# Redesigning a minibinder against receptor-type tyrosine-protein phosphatase S

Our target was a fibronectin type-III domain of human receptor-type tyrosine-protein phosphatase S.

Target sequence: APRNVQARMLSATTMIVQWEEPVEPNGLIRGYRVYYTMEPEHPVGNWQKHNVDDSLLTTVGSLLEDETYTVRVLAFTSVGDGPLSDPIQVKTQQG

Starting binder sequence: SNGMPPELMTPEQRRRRRAVVRRLLANVQRFHRERLAQGGDDAEIIRGLREFIRDLQEEIRALQ

In silico complex, binder last:
């Protein structure tokens, strides 16, 4: 799984998410997928998602103000999707 | 969690954390330059990136 996932708000409604490569990926990494939600109790298949190509960070916009988002990241490889990172939480702010 | 305050770190712990923060800073600076070159971004996002870069630079100085 991607390591050291961190997120920080850049504005009231946009966060930057950054991570490190998995220690032992299951194949050639082709990109990453960022999953995020305000309802982490729901299956991850229902979460919002954002694909990232050859990069270790991205921005995610259009977040709702004054909410808590849970974020997880996976690498997708030539073999398929790798495991999801441990979840982290980020609180958005009032604009 | 952010980890231990710098004043409680050993010199080796500070060097390791400083290296990590320097890598992050380089990545964020590159991203910032790419977004500026691409154009069209919200001024608030560009300001947020500058603030993040400043915070990382301050952390590096605190870890010396």
């Amino acid at each position: 799984a991607p390591r050291n996932v961190q997120a920080r708000m850049l504005s009231a409604t946009t966060m930057i998410v950054q991570w490190e490569e998995p220690v032992e990926p299951n194949g050639l990494i082709r990109g990453y997928r960022v999953y995020y939600t305000m309802e982490p109790e729901h299956p991850v298949g229902n979460w919002q998602k954002h694909n990232v190509d050859d990069s270790l960070l991205t921005t995610v916009g259009s977040l709702l103000e004054d909410e808590t988002y849970t974020v997880r990241v996976l690498a997708f490889t030539s073999v398929g999707d790798g495991p999801l990172s441990d979840p982290i939480q980020v609180k958005t702010q009032q604009g | 969690s952010n980890g231990m305050p710098p004043e409680l770190m050993t010199p080796e712990q500070r060097r390791r954390r400083r290296a990590v923060v320097r890598r992050l800073l380089a990545n964020v600076q590159r991203f910032h330059r790419e977004r500026l070159a691409q154009g069209g971004d919200d001024a608030e996002i560009i300001r947020g990136l500058r603030e993040f870069i400043r915070d990382l630079q301050e952390e590096i100085r605190a870890l010396q």

Every structure and binding outcome here was computed rather than measured in the lab.

## 1. I45V

Let's begin on the binder's second helix, where I45 rested against target L10 and T14. The replacement I45V trimmed it by one carbon.

With I45V, predicted binding held steady. Valine kept target T14 but let go of L10, so a small trim seemed tolerable. The starting design remained our incumbent, the best so far and the basis for the next variant.

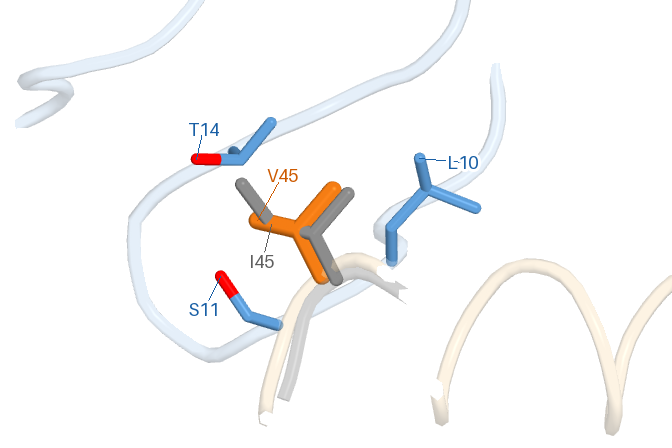
I45V beside target L10, S11 and T14, with the old side chain gray, the new one orange and target residues blue. Here and below, any dashes link polar atoms that lie close in one sampled model; some don't hold up in repeat predictions, and the text doesn't count them.

## 2. I45E/L49H

Binder I45 shared target L10 with another hydrophobic residue, binder L49. I45E/L49H made both positions polar.

For this pair, predicted binding was far lower, and the binder could not be placed reliably. A charge and a polar ring probably made poor company for the target's leucine, though we could not divide the blame.

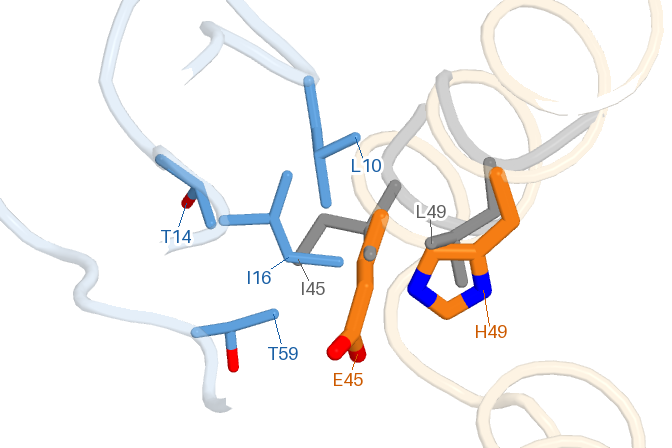
I45E/L49H laid onto the incumbent's pose, with target L10, T14, I16 and T59.

## 3. E44W/F52H

Next came E44W/F52H. Binder E44 lay against target S11, while binder F52 covered target R8 and I16.

As long as both replacements were included, the binder was expected to fall far short of the incumbent. No dependable arrangement emerged. Histidine may have covered target I16 poorly, or tryptophan may have been too bulky.

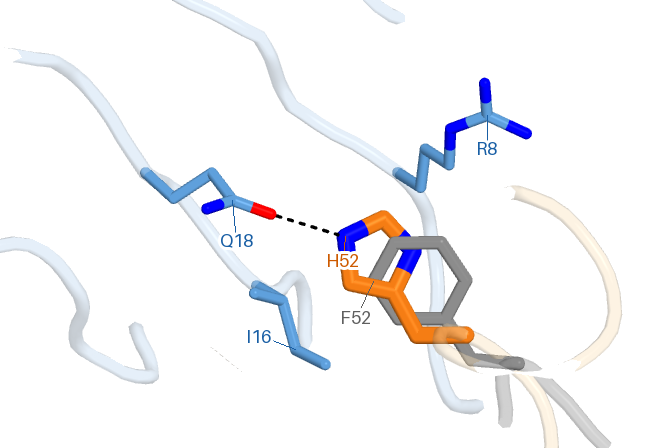
F52H with target R8, I16 and Q18.

## 4. N27I/V28L/F31H

Now to the first helix, and N27I/V28L/F31H. Binder N27 and V28 only grazed target L57, whereas binder F31 spanned target I16, L57 and T59.

The combination appeared detrimental to predicted binding. The binder shifted: all three new side chains met target L57, I27 also reached target L56, and contacts formed elsewhere with target Q6 and E20. But binder H31 lacked the old contacts with target I16 and T59, a loss that may have outweighed those gains.

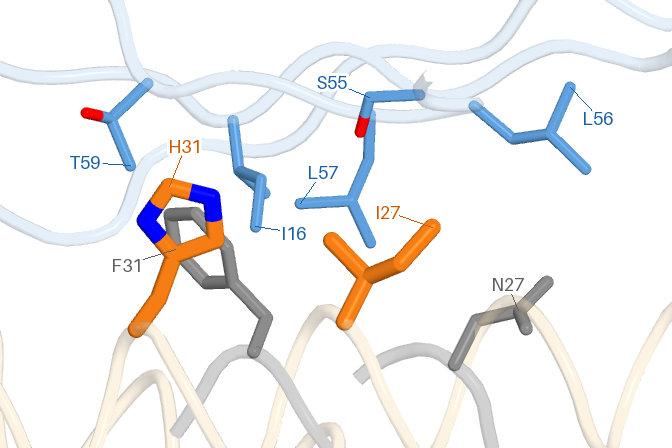
F31H and N27I with target I16, S55, L56, L57 and T59.

## 5. R23M/F31I/L49A

R23M/F31I/L49A involved both helices. Binder R23 brushed target E20, F31 covered the patch around target I16, and L49 leaned on target L10.

The modelled complex bound far less tightly than the incumbent's, and its geometry was uncertain. Shrinking two hydrophobic side chains plausibly hollowed out the interface, although losing the arginine could also have mattered.

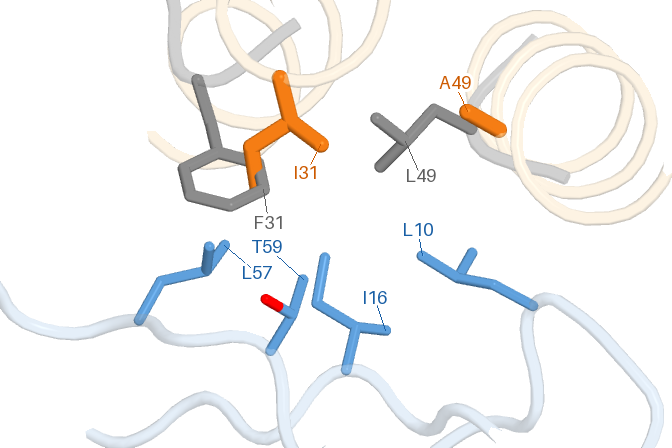
F31I and L49A with target L10, I16, L57 and T59.

## 6. E44Q/D55F

E44Q/D55F removed two negative charges from the binder: E44, beside target S11, and D55, which formed a salt bridge with target R8.

The thing to know about this pair was that it weakened the predicted interaction. Glutamine only skimmed target L10 and S11. Phenylalanine lay against target R8 but could not pair with its charge, so the missing salt bridge was a reasonable suspect.

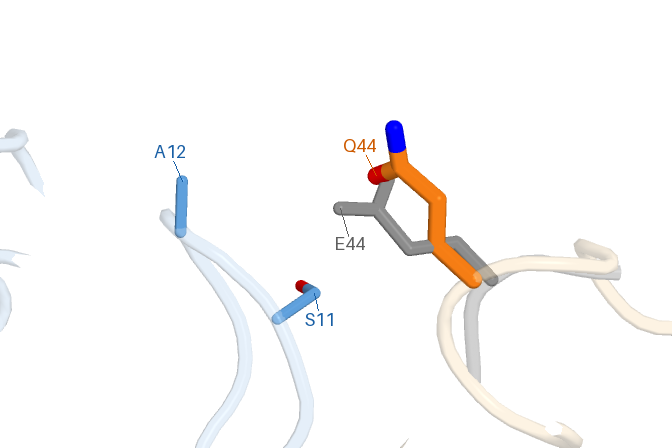
E44Q with target S11 and A12.

## 7. I45S

I45S put a small, polar serine where the binder's isoleucine had contacted target L10 and T14.

With I45S, predicted binding weakened. Serine made only glancing contact with target L10, S11 and T14. Remember that valine was tolerated here; together, these variants suggested that the position needed some hydrophobic bulk.

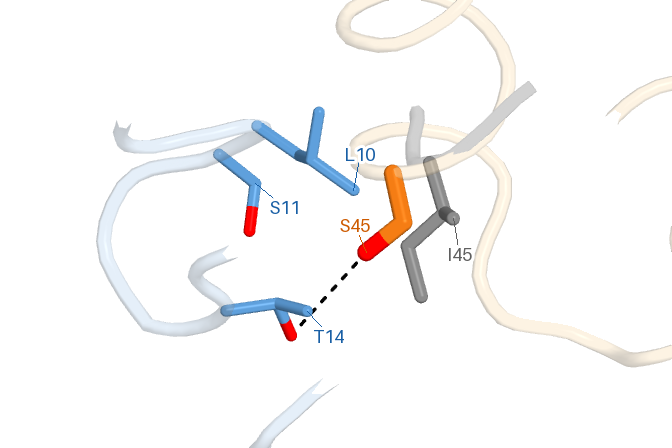
I45S with target L10, S11 and T14.

## 8. F52Y

F52Y added a hydroxyl to the binder ring that sat against target R8 and I16.

For F52Y, predicted binding was higher. Tyrosine preserved that packing and added a hydrogen bond to target Q18. The likely explanation was that its hydroxyl reached a polar partner while the ring went on doing its old job. This variant became the incumbent.

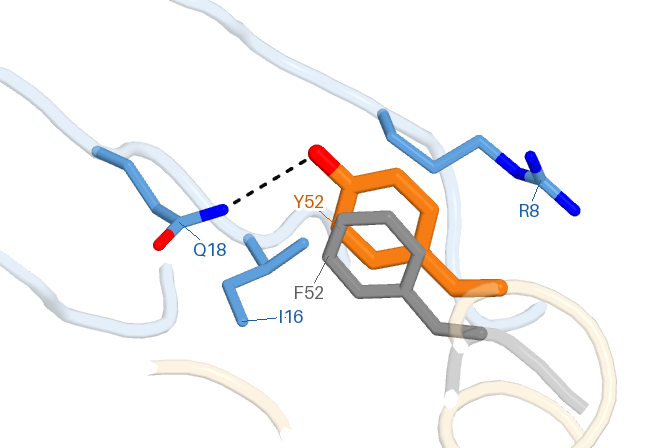
F52Y with target R8, I16 and Q18.

## 9. R18L/G48N

On that background came R18L/G48N. Binder R18 had no persistent target contact, and binder G48 scarcely reached target L10.

As long as it carried this pair, the binder was predicted to underperform the incumbent. Yet binder N48 settled against target L10 and hydrogen-bonded to its backbone, while binder L18 stayed out of the interface. The contacts did not explain the decline.

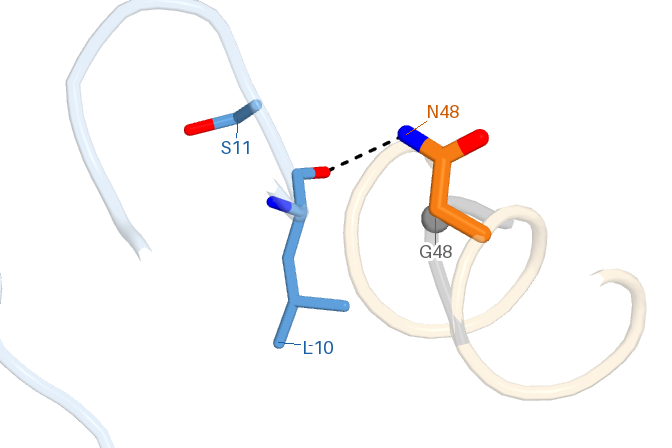
G48N with target L10 and S11.

## 10. E44M

E44M exchanged the binder glutamate next to target S11 for an uncharged, similarly flexible methionine.

The replacement appeared inconsequential for predicted binding. Methionine rested against the same serine, suggesting that this contact did not require a negative charge. The incumbent kept E44.

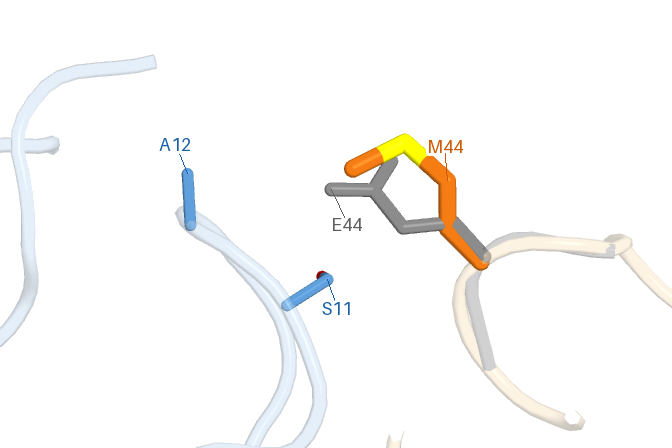
E44M with target S11 and A12.

## 11. L24T/E44A/G48M

L24T/E44A/G48M shortened two binder residues and enlarged another. L24 had contacted target Q6 and Q18, E44 met target S11, and G48 lay just within reach of target L10.

The resulting complex was predicted to bind far less tightly, with no trustworthy placement of the binder. Lost packing at binder position 24 or crowding at 48 could have been responsible, but neither was tested alone.

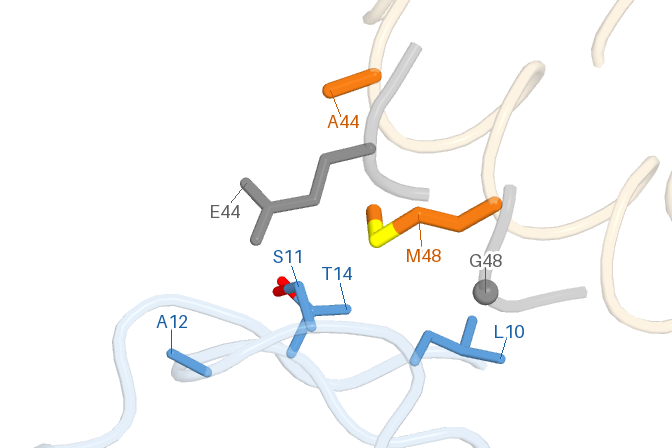
G48M and E44A with target L10, S11, A12 and T14.

## 12. L24F/G48N

L24F/G48N put a ring in place of the binder leucine facing target Q6 and Q18, and asparagine in place of the glycine near target L10.

The thing to know here was that the pair strengthened the predicted interaction. Binder F24 spread across target N4, Q6, Q18, W19 and E20, while binder N48 again hydrogen-bonded to the backbone of target L10. Elsewhere, binder V20 gained target N4 and E20, Y52 hydrogen-bonded to target Q6, and I45 lost target T14.

Since G48N had also appeared in a losing variant, the broad aromatic contact was the more tempting explanation, though not an isolated one. Both replacements entered the incumbent.

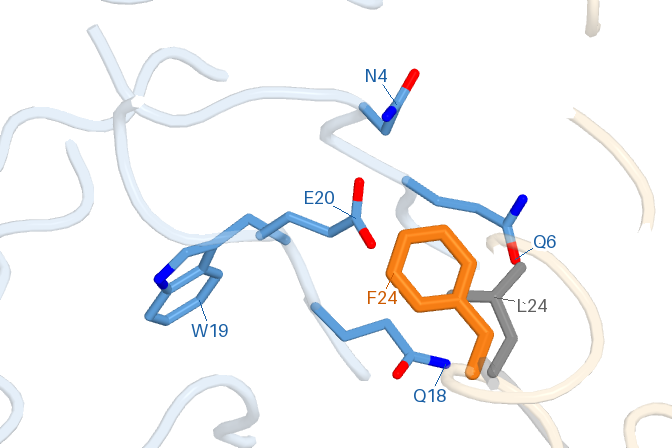
L24F with target N4, Q6, Q18, W19 and E20.

## 13. F24R/E44S/N48F

F24R/E44S/N48F altered the binder's ring over the target Q18 region, its glutamate at target S11, and its asparagine at target L10.

As long as these replacements were present, the binder was expected to trail the incumbent by a wide margin. Its position on the target became uncertain. Arginine may have been a poor substitute for the ring, and phenylalanine's side chain could not supply asparagine's hydrogen bond.

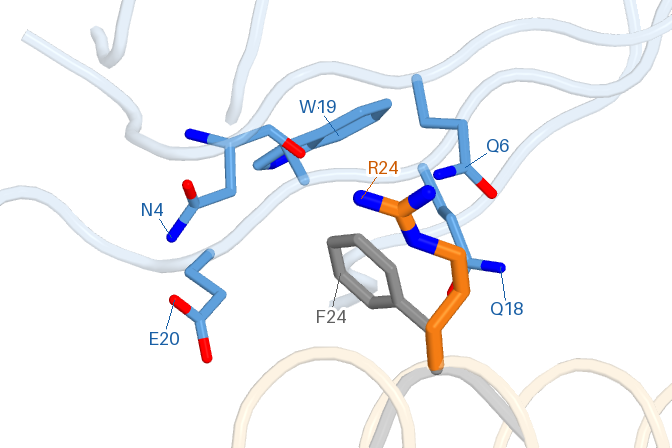
F24R laid onto the incumbent's pose, with target N4, Q6, Q18, W19 and E20.

## 14. V21L/R30K

V21L/R30K changed two residues on the binder's first helix, neither in sustained contact with the target.

For this variant, predicted binding was steady. Neither new side chain engaged the target, and preserving hydrophobicity at one site and charge at the other probably left the helix much as it was. The incumbent stayed.

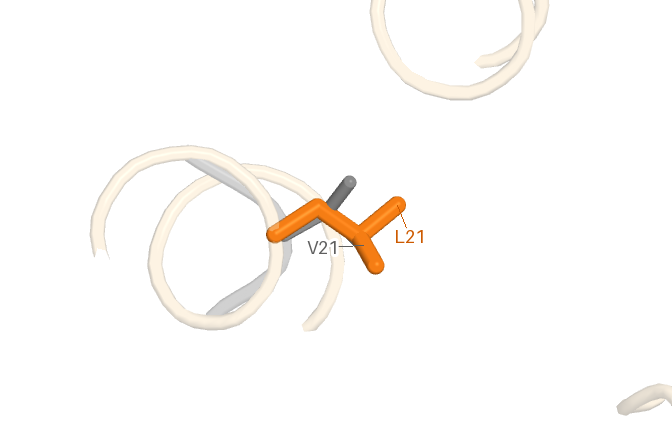
V21L, with no target residue close enough to draw.

## 15. R17W/E34R/R35Y

Along the same helix came R17W/E34R/R35Y. Binder R17 lightly touched target N4 and Q6, E34 had no regular target partner, and R35 grazed target T59.

The trio appeared beneficial to predicted binding and was carried forward. Binder W17 lay against target N4, while R34 and Y35 made no lasting target contact. Binder N27 gained a hydrogen bond to target Q18, and Y52 lost its bond to target Q6. Tryptophan's broad face may have helped, but indirect effects of the other replacements remained possible.

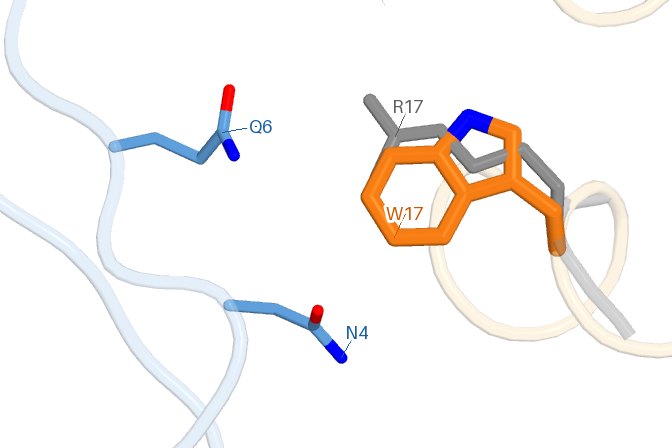
R17W with target N4 and Q6.

## 16. Y52L/D55Q

Y52L/D55Q changed the binder's partners for target R8. Y52 had pressed against that arginine and target I16 while hydrogen-bonding to target Q18; D55 supplied the salt bridge.

The modelled complex bound far less tightly than the incumbent's. Leucine only brushed target R8, L10 and I16, and glutamine found no stable partner. The binder shifted, bringing its F24 and E59 to target R8 but giving up packing at target N4 and E20. Even a new salt bridge from E59 apparently could not compensate.

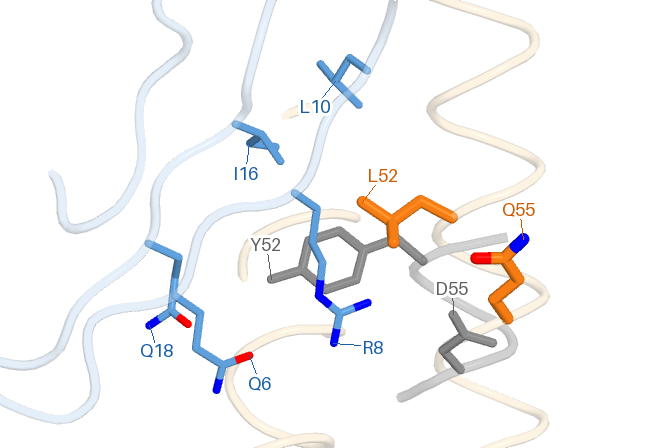
Y52L/D55Q with target Q6, R8, L10, I16 and Q18.

## 17. V20Q/E44S/Y52M

Consider V20Q/E44S/Y52M. Binder V20 rested on target E20, E44 on target S11, and Y52 engaged target R8, I16 and Q18.

The thing to know about this combination was that it greatly weakened the predicted interaction, leaving no convincing bound arrangement. Methionine offered neither tyrosine's ring nor its hydroxyl, a plausible cause, although the accompanying replacements may have contributed.

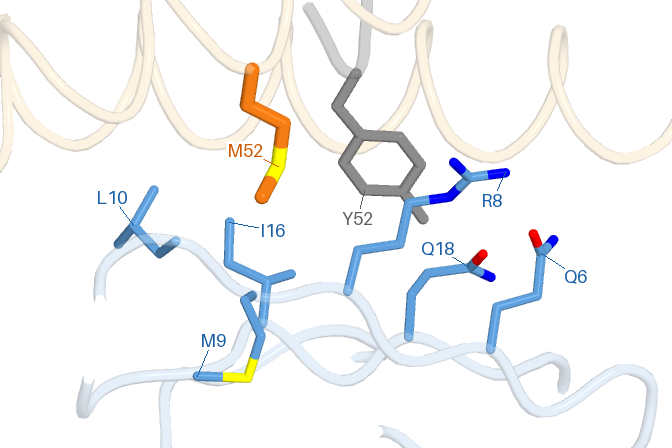
Y52M with target Q6, R8, M9, L10, I16 and Q18.

## What the predictions favored

The overall best was variant 15, carrying R17W/L24F/E34R/R35Y/G48N/F52Y. It was predicted to bind far better than the start, with a confidently modelled interface.

Final binder sequence: SNGMPPELMTPEQRRRWRAVVRRFLANVQRFHRRYLAQGGDDAEIIRNLREYIRDLQEEIRALQ

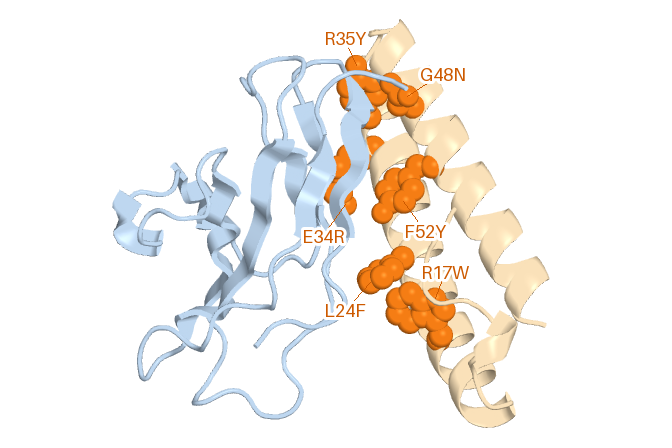
The final complex, with the target pale blue, the binder pale orange and side chains that differ from the start as orange spheres.

So what did this target want? The predictions favored hydrophobic cover for its exposed strands: binder F31 over target I16, L57 and T59, and binder I45 and L49 against target L10, with valine tolerated at 45. They favored aromatic residues at binder 52 and, less certainly, 24 and 17. Tyrosine at 52, reaching target Q18, was the only gain traced to a single replacement.

Around that packing, the best model paired binder D55 with target R8 and binder R23 with target E20 through salt bridges, with binder V20 also against E20. Binder N27 hydrogen-bonded to target Q18, and binder N48 to the backbone of target L10. Binder position 44 accepted glutamate or methionine.

As for what to avoid, the predictions disfavored serine at binder 45, along with combinations that made 49 small or polar, put threonine or arginine at 24, placed large hydrophobic residues at 48, removed the charge at 55, or gave up the six-membered rings at 31 and 52.